Client: The target is a putative ATP-dependent zinc protease domain-containing protein from Cytophagales, and the sequence may be one domain of it.
Target sequence: MSQHQIIGAAEIVDFPEFNWLKVKARIDTGARTSAMHCTKINLQKAEKGEFLHFWLQPDDSGQARFFTTSDFEEKEVKSSFGTTERRFTIKALIVIGQKRIRGKFTLTNREKMSYPILIGRNFLRNRFLVDVSRNNVKMTQ
Starting design, a 75-residue minibinder: MKRSITEIFPRATMKELVEKAKRLNEEFIPYKIFVVVNKNENGKLEITVDPDEDESDELMEEIKKFLKELKEEEQ

Structure prediction before any mutation:
Amino acid sequence: MSQHQIIGAAEIVDFPEFNWLKVKARIDTGARTSAMHCTKINLQKAEKGEFLHFWLQPDDSGQARFFTTSDFEEKEVKSSFGTTERRFTIKALIVIGQKRIRGKFTLTNREKMSYPILIGRNFLRNRFLVDVSRNNVKMTQ
Amino acid sequence: MKRSITEIFPRATMKELVEKAKRLNEEFIPYKIFVVVNKNENGKLEITVDPDEDESDELMEEIKKFLKELKEEEQ
Repeated sequence: MSQHQIIGAAEIVDFPEFNWLKVKARIDTGARTSAMHCTKINLQKAEKGEFLHFWLQPDDSGQARFFTTSDFEEKEVKSSFGTTERRFTIKALIVIGQKRIRGKFTLTNREKMSYPILIGRNFLRNRFLVDVSRNNVKMTQ
Repeated sequence: MKRSITEIFPRATMKELVEKAKRLNEEFIPYKIFVVVNKNENGKLEITVDPDEDESDELMEEIKKFLKELKEEEQ
């Protein structure tokens, strides 16, 4: 029954396909889905198709990162104020602990996030046990 | 195991490189690639391209060739 790896309330993760390594992530068992904290999310229409552009919030190094891709999903959702908002998701390969997992991240601009990445149950289910008393659980080979 | 391609653009501004990244993304339709503009540890701007799930040597070489052309525009 103990096939789950233990991780903490916060972890250092990697996005190797983006050459984005040692990224701080909050582990949130209360969130169904995962998120990337972004700014300036823009959908551009061009002759060959639609492209999503977005900027990640700078990390502790202060570095801005710009992304552009045609590999995204779009959904309209109703806000708590009754307005319609557009929500974008991308898929990305993330390394958490010793597991390589491809899954969806919602692009969001939440001013309360202290971490650029929030990991929800879509990555945690059937893979991890979360020890809320620890951070950055170290794994031996 | 890592298939991403990274090229450093030592003389580009962020605005210039963002525009180059957009052109690169458009060039490689129908492949659904990700293009990331970042500043490396030495303070130089770089473009990283994450190719589609496909790993053909042909696709990788075409991406490298296009990146080299974009870099030569700096001259």
Where does this binder sit?

Consultant: Mostly along one edge of a target sheet. The binder's second strand runs beside the target strand holding F66, F67, T68 and T69, and binder V35 and V37 pair with the backbones of T68 and F66. The binder's first helix covers the target's F51, H53, W55 and F66. Its N-terminal loop and third strand lie near the target's helical P16, E17 and F18, with N19 just beyond. The surface is mixed: aromatic patches, threonine hydroxyls, and charges at E17, K48, R65, D71 and R102.

Client: How are the mutants judged?

Consultant: By computation alone: a structure prediction model supplies the poses, and each effect comes from comparing how it scores the interfaces. Nothing here is measured, so real binding remains unknown. Each mutant is compared with the reference, the best design so far.

Client: Start with the N-terminal loop. What does S4K do?

Consultant: The mutant is predicted to bind worse, so S4 stays. In the reference, the S4 side chain hydrogen-bonds to the backbone of the target's E17 and rests against that residue. K4 reaches the backbone of the target's P16 instead and loses the E17 contact. Elsewhere, binder F34 no longer touches the target's F18 and I90. That lost packing may outweigh the new hydrogen bond.

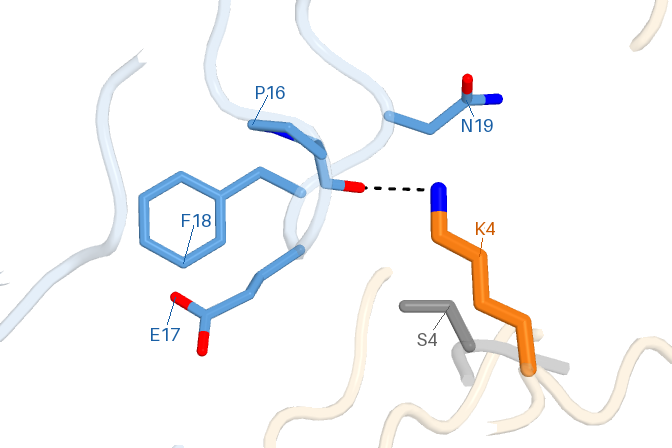
S4K in the binder's N-terminal loop, with the old side chain in gray, the new one in orange and the target's P16, E17, F18 and N19 in blue. Throughout, dashed lines are the polar contacts of just the one model drawn; only those that persist from model to model count as bonds in the text.

Client: And K22A, on the first helix?

Consultant: The modelled interaction is essentially unchanged, and the reference keeps K22. The lysine lies along the target's H53 and F66, whereas A22 only grazes H53 and T68. Shortening the side chain costs little in the prediction, which suggests that K22 contributes little here.

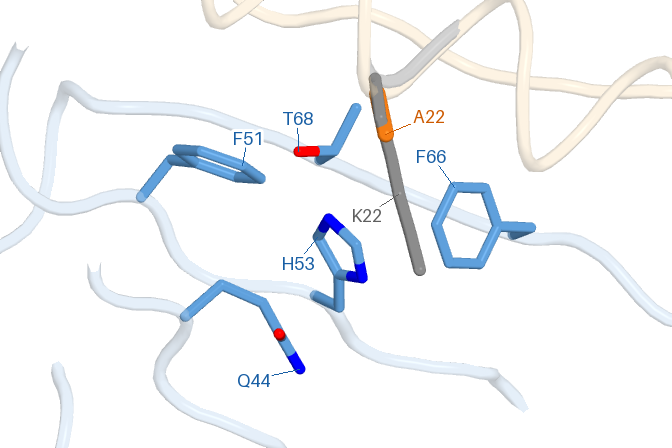
K22A on the binder's first helix, beside the target's Q44, F51, H53, F66 and T68.

Client: Next, a double mutant: V18N/V37Y.

Consultant: It is predicted to destabilize the complex severely, and neither mutation is kept. V18, on the first helix, touches the target's W55 and F66. V37, on the second strand, pairs with the backbone of F66 and covers its side chain. With both changed, the model no longer settles on a binding pose, so there are no new contacts to read. Polar asparagine suits an aromatic patch poorly, and tyrosine is much bulkier than valine, but this mutant cannot say which change matters more.

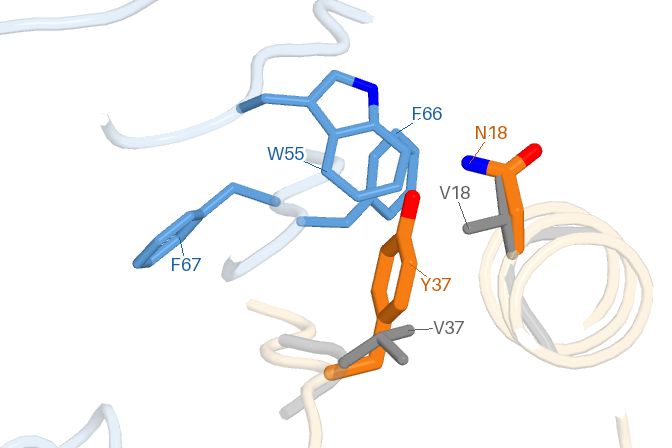
V18N/V37Y laid onto the earlier design's pose, near the target's W55, F66 and F67.

Client: What about T6K, on the first strand?

Consultant: The modelled interaction gets weaker, so T6 remains. T6 only brushes the target's N19, and K6 finds no lasting partner. Binder E27 does gain a salt bridge with the target's K48, but N25 loses its contact with F51 and its hydrogen bond to the T68 side chain, while F34 leaves D71. The new charge pair may not make up for those losses.

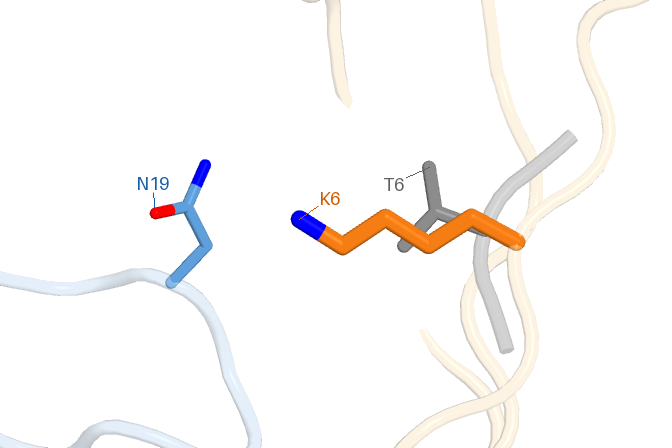
T6K on the binder's first strand, near the target's N19.

Client: And K32N/V35T?

Consultant: This mutant is predicted to bind far more weakly, and the reference stands. K32 sits in the loop before the second strand, beside the target's D71. V35 pairs with the backbone of T68 and rests against it. The predicted pose is lost in the double mutant. Asparagine removes a positive charge near an acid, and threonine makes a nonpolar position more polar; either could contribute, and their effects are not separated.

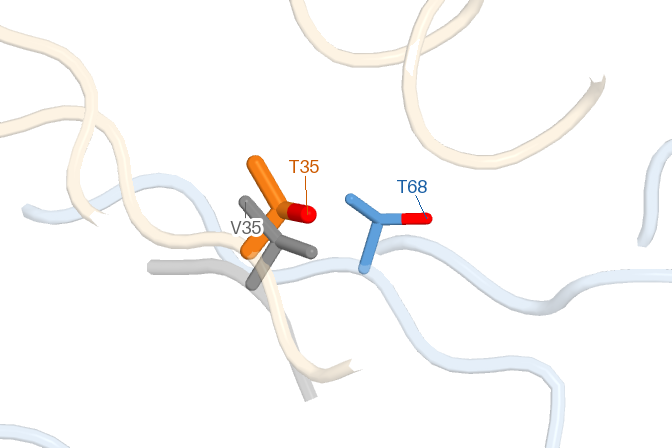
V35T on the binder's second strand, beside the target's T68.

Client: Try A21D/K39I.

Consultant: The complex is predicted to be strongly destabilized, so both original residues stay. A21 is a small helix residue just within reach of the target's F66 and T68, and K39, near the end of the second strand, lies against Q63. No dependable pose survives the pair of mutations. Placing a charged aspartate near F66 is a plausible problem, but isoleucine also gives up lysine's polar end near Q63, so the blame stays shared.

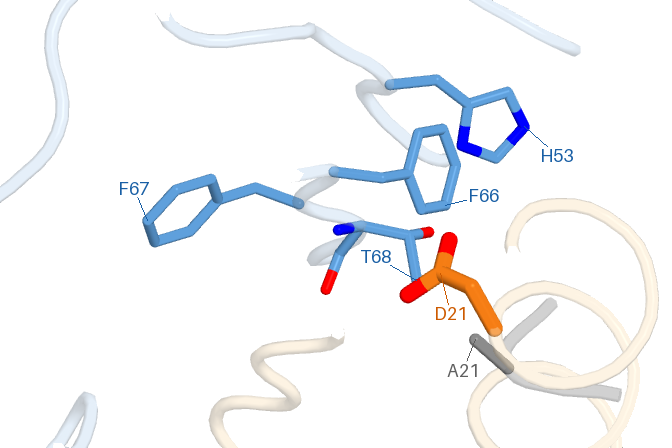
A21D laid onto the earlier design's pose, near the target's H53, F66, F67 and T68.

Client: How does N25R/D50E fare?

Consultant: Worse than the reference in the predictions, by a plain margin, so it is not adopted. N25 hydrogen-bonds to both the side chain and the backbone of the target's T68. R25 still touches F51, T68 and T69, but its hydrogen bond moves to S70. On the third strand, D50 sits close to the target's E17, and E50 keeps the same negative charge there. The lost T68 hydrogen bonds may matter, though the two mutations are not tested apart.

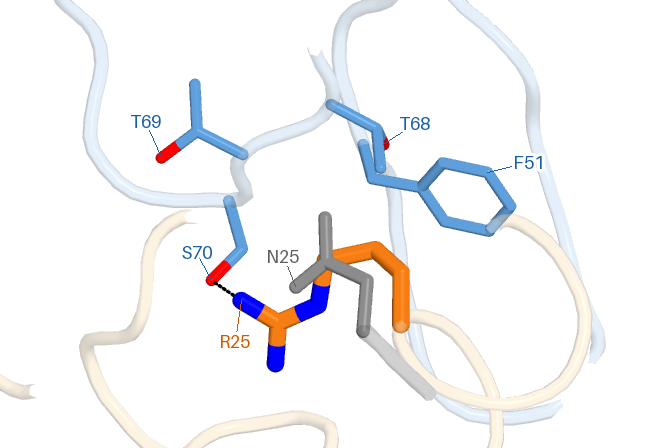
N25R on the binder's first helix, with the target's F51, T68, T69 and S70.

Client: And K32H/N38D?

Consultant: The modelled interaction becomes much weaker, and the reference is unchanged. K32 lies beside the target's D71, while N38, on the second strand, lies against R65. Aspartate might look attractive next to arginine, yet the model finds no reliable pose for the double mutant. Histidine is usually less positively charged than lysine, so weaker attraction to D71 is one possible reason; the contacts do not settle it.

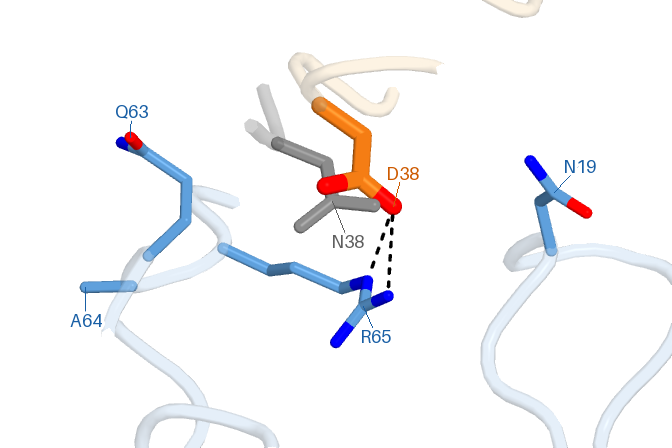
N38D on the binder's second strand, near the target's N19, Q63, A64 and R65.

Client: What happens with K22R/E26Q?

Consultant: It is predicted to bind far worse, so neither mutation enters the reference. K22 covers the target's H53 and F66, and E26, one helical turn along, touches F51. Both replacements look mild: arginine keeps the positive charge, and glutamine is close to glutamate in size. Even so, the confident pose disappears, and the contacts offer no clear explanation.

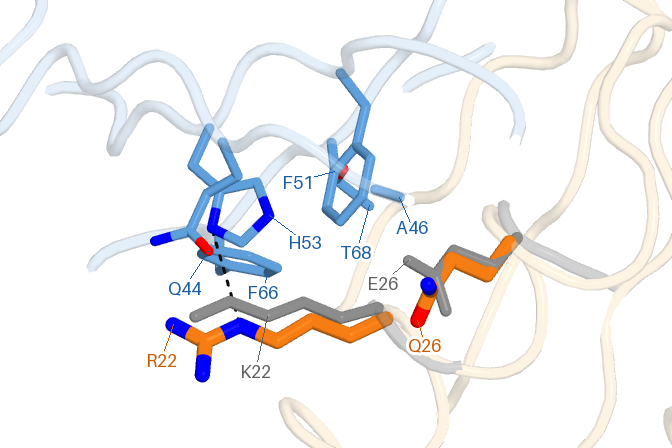
K22R/E26Q on the binder's first helix, with the target's Q44, A46, F51, H53, F66 and T68.

Client: Now E26K/V36I.

Consultant: The mutant is predicted to bind more tightly, and it becomes the new reference, carrying K26 and I36. On the helix, K26 keeps E26's contact with the target's F51 and adds A46. On the second strand, I36 holds the same partners as V36, the target's F18 and F67. Isoleucine's extra bulk may fill that hydrophobic spot better, but the gain belongs to the pair. It comes despite the loss of N25's hydrogen bond to the T68 backbone.

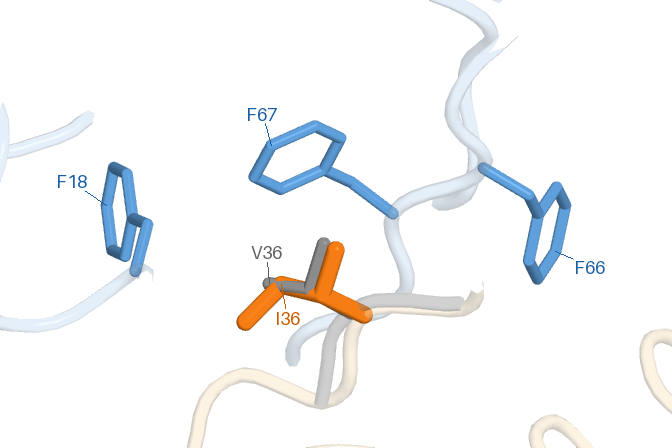
V36I on the binder's second strand, between the target's F18, F66 and F67.

Client: On that reference, what does K39G do?

Consultant: It is predicted to destabilize the complex strongly, so K39 stays. The lysine touches the target's Q63 and hydrogen-bonds to it, whereas G39 has no side chain to do either. Binder N38 also loses its contact with R65. A new salt bridge between binder K2 and the target's E17 does not rescue the prediction. Glycine's flexibility in a strand may add to the harm.

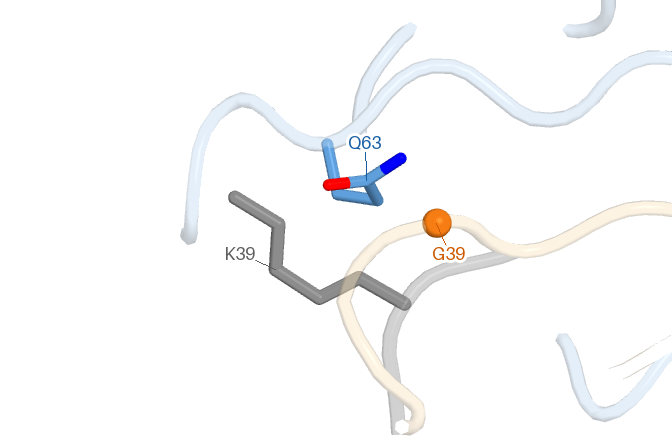
K39G near the end of the binder's second strand, beside the target's Q63.

Client: And I36Y/N38G?

Consultant: The double mutant is predicted to bind more weakly, and the reference keeps I36 and N38. Y36 still touches the target's F18 and F67, so contact there survives. G38 gives up N38's hydrogen bond to R65 and its packing there, leaving only slight contact with Q63 and A64. Losing that side chain is a reasonable suspect, though tyrosine's bulk may also contribute.

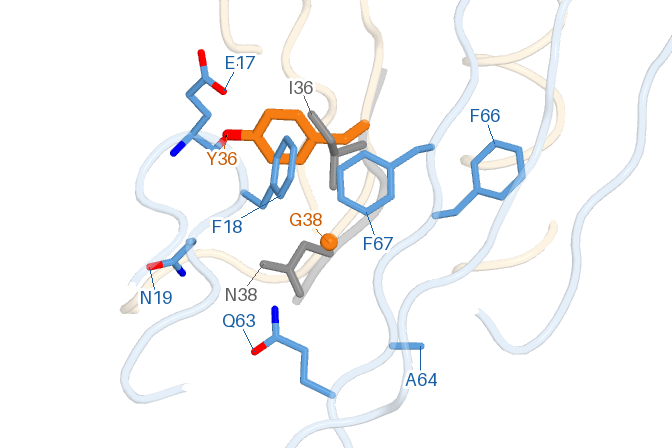
I36Y/N38G on the binder's second strand, with the target's E17, F18, N19, Q63, A64, F66 and F67.

Client: V37A, alone this time?

Consultant: Even alone, this mutation is predicted to make binding far worse, so V37 is retained. The contact list itself does not change: A37 still pairs with the backbone of the target's F66 and still touches that residue. Alanine is smaller than valine, so it probably covers less of the phenylalanine, and the listed contacts would not show that.

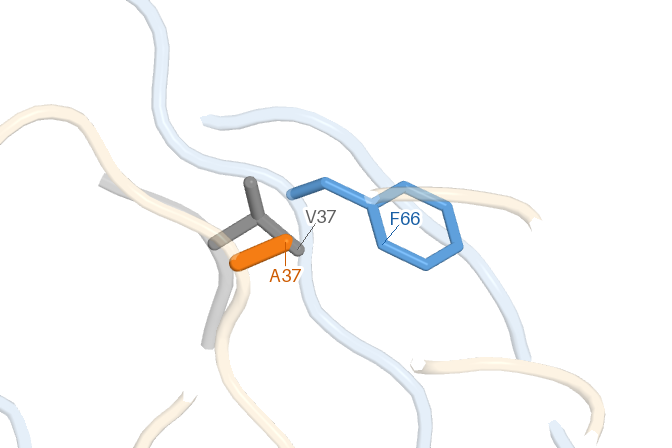
V37A on the binder's second strand, beside the target's F66.

Client: What about K32Y, also alone?

Consultant: The modelled interaction gets much weaker, and K32 stays. Y32 actually touches more of the target, reaching S70 as well as D71. What it lacks is lysine's positive charge beside the acidic D71, which may be what counts. The earlier mutants with asparagine or histidine here fit that reading, although each carried a second mutation.

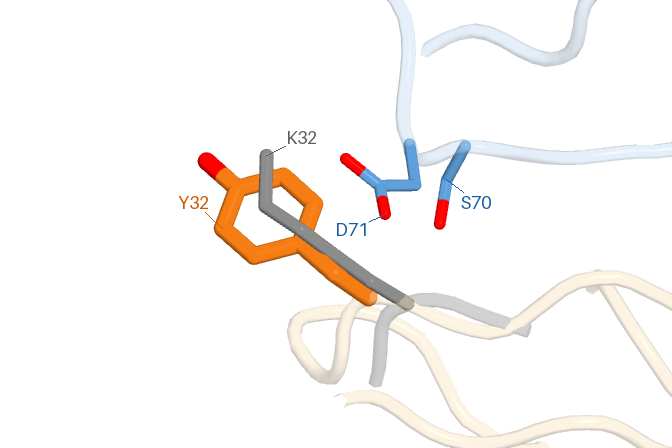
K32Y in the loop before the binder's second strand, with the target's S70 and D71.

Client: And N25L/I36T?

Consultant: The predictions put this mutant far below the reference, which does not change. N25 hydrogen-bonds to the side chain of the target's T68 and also touches F51 and T69. I36 rests on F18 and F67. Leucine cannot form that hydrogen bond, and threonine is smaller and more polar than isoleucine. The pose is no longer dependable, and the two losses cannot be weighed separately.

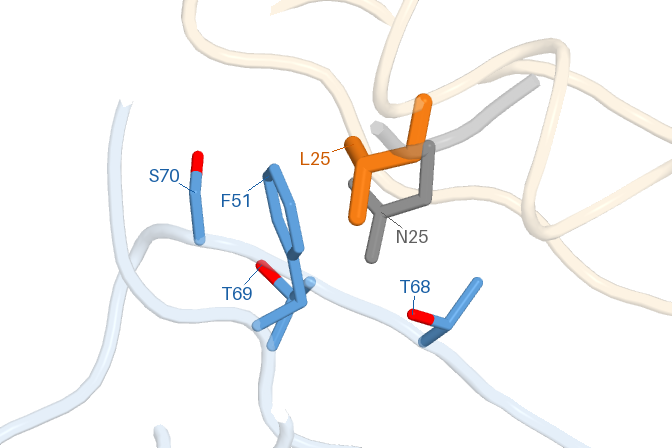
N25L on the binder's first helix, with the target's F51, T68, T69 and S70.

Client: A21R?

Consultant: This single mutation is predicted to destabilize the complex severely, so A21 remains. The alanine lies directly against the target's F66. Arginine is long and charged, and the model cannot place the mutant with confidence. Bulk or charge at this close contact is the likely difficulty, which also agrees with the result for A21D/K39I.

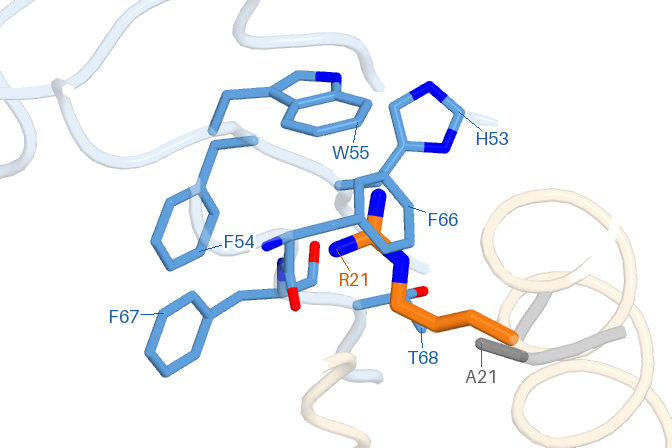
A21R laid onto the earlier design's pose, near the target's H53, F54, W55, F66, F67 and T68.

Client: How about I29Y, in the loop after the first helix?

Consultant: The modelled interaction gets stronger, and Y29 joins the reference. I29 touches the target's K48, G49 and F51. Y29 keeps all three, adds S70, and its side chain hydrogen-bonds to the backbone of K48. Tyrosine combines an aromatic ring with a polar hydroxyl, which seems to suit this mixed patch. A21 loses its listed contact with F66, but the prediction still improves.

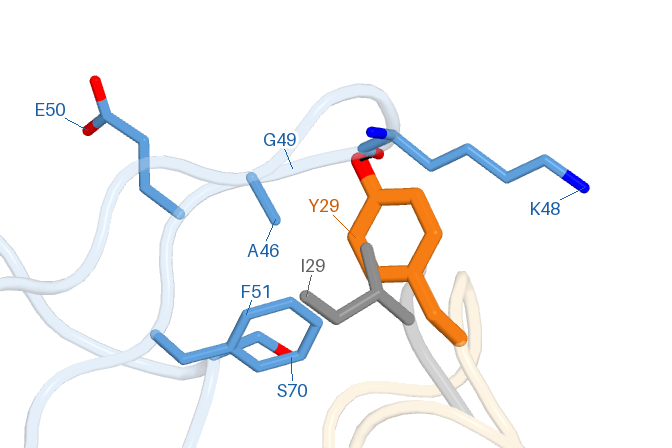
I29Y in the loop after the binder's first helix, with the target's A46, K48, G49, E50, F51 and S70.

Client: Then F34M/D50L.

Consultant: This mutant is predicted to stabilize the complex further, and both mutations enter the reference. On the second strand, M34 keeps F34's contacts with the target's F18 and T69 and gains F67, while leaving D71 and I90. On the third strand, L50 still touches E17 and F18 but no longer places a negative charge beside E17. Removing that repulsion is a likely benefit, though the pair is not separated. Binder M1 also now reaches P16, E17 and L93.

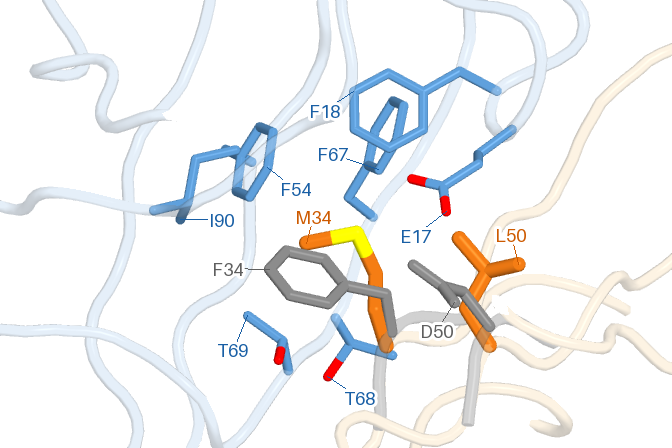
F34M/D50L on the binder's second and third strands, with the target's E17, F18, F54, F67, T68, T69 and I90.

Client: And Y29D, on this latest reference?

Consultant: It is predicted to bind worse, so Y29 stays. D29 still touches the target's K48 and F51 but loses G49 and the hydrogen bond to the K48 backbone. Binder Y31 and I33 gain backbone hydrogen bonds to S70, which do not compensate. Aspartate lacks tyrosine's aromatic surface, a plausible reason for the drop.

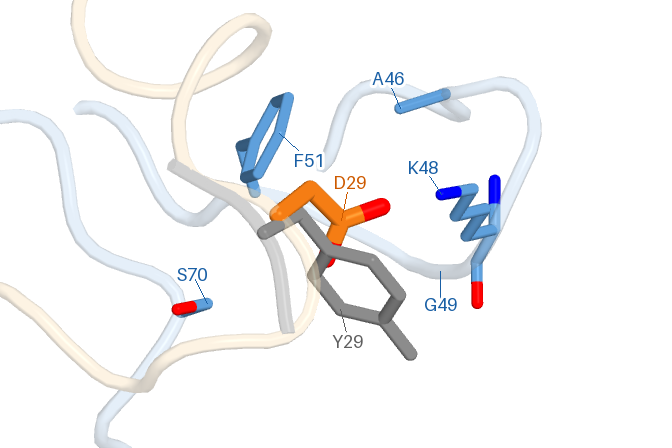
Y29D in the loop after the binder's first helix, with the target's A46, K48, G49, F51 and S70.

Client: Which design comes out on top?

Consultant: The one carrying E26K, V36I, I29Y, F34M and D50L. It is predicted to bind far better than the starting design.
Final design: MKRSITEIFPRATMKELVEKAKRLNKEFYPYKIMVIVNKNENGKLEITVLPDEDESDELMEEIKKFLKELKEEEQ

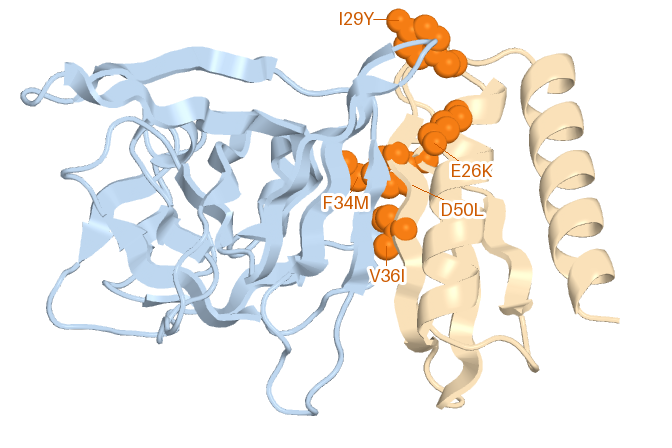
The whole final complex, with the target in pale blue, the binder in pale orange and the side chains that differ from the start as orange spheres.

Client: So what does this target want from a binder?

Consultant: The predictions favor a strand laid along the target's F66 to T69, with nonpolar side chains at binder positions 35, 36 and 37. V37 has the clearest support, since trimming it to alanine alone is very costly. Isoleucine at 36 is favored, but every test there came with a second mutation. Next to that strand, the predictions favor keeping K32 beside D71 and K39 beside Q63. N38 beside R65 also looks worth keeping, on less certain evidence.

Client: And on the helix and the loops?

Consultant: Position 21 should stay small, because arginine there is strongly disfavored. Asparagine at 25 suits the T68 hydroxyl, and valine at 18 suits W55 and F66, though both were tested only in pairs. Position 22 tolerates alanine. Tyrosine at 29 is well supported: it improves on isoleucine, and aspartate is worse. Near the target's E17 and F18, methionine at 34 and leucine at 50 are favored as a pair.

Client: What should be avoided?

Consultant: Avoid bulk or charge against F66 at position 21, lost side chains at 37 and 39, and loss of the lysine beside D71. An acid beside E17 also looks unhelpful. More contacts alone are no guarantee: K32Y gains one and is still predicted to be much weaker. Two like-charge approaches remain untested in the final design, binder K2 near the target's R102 and binder D52 near D71.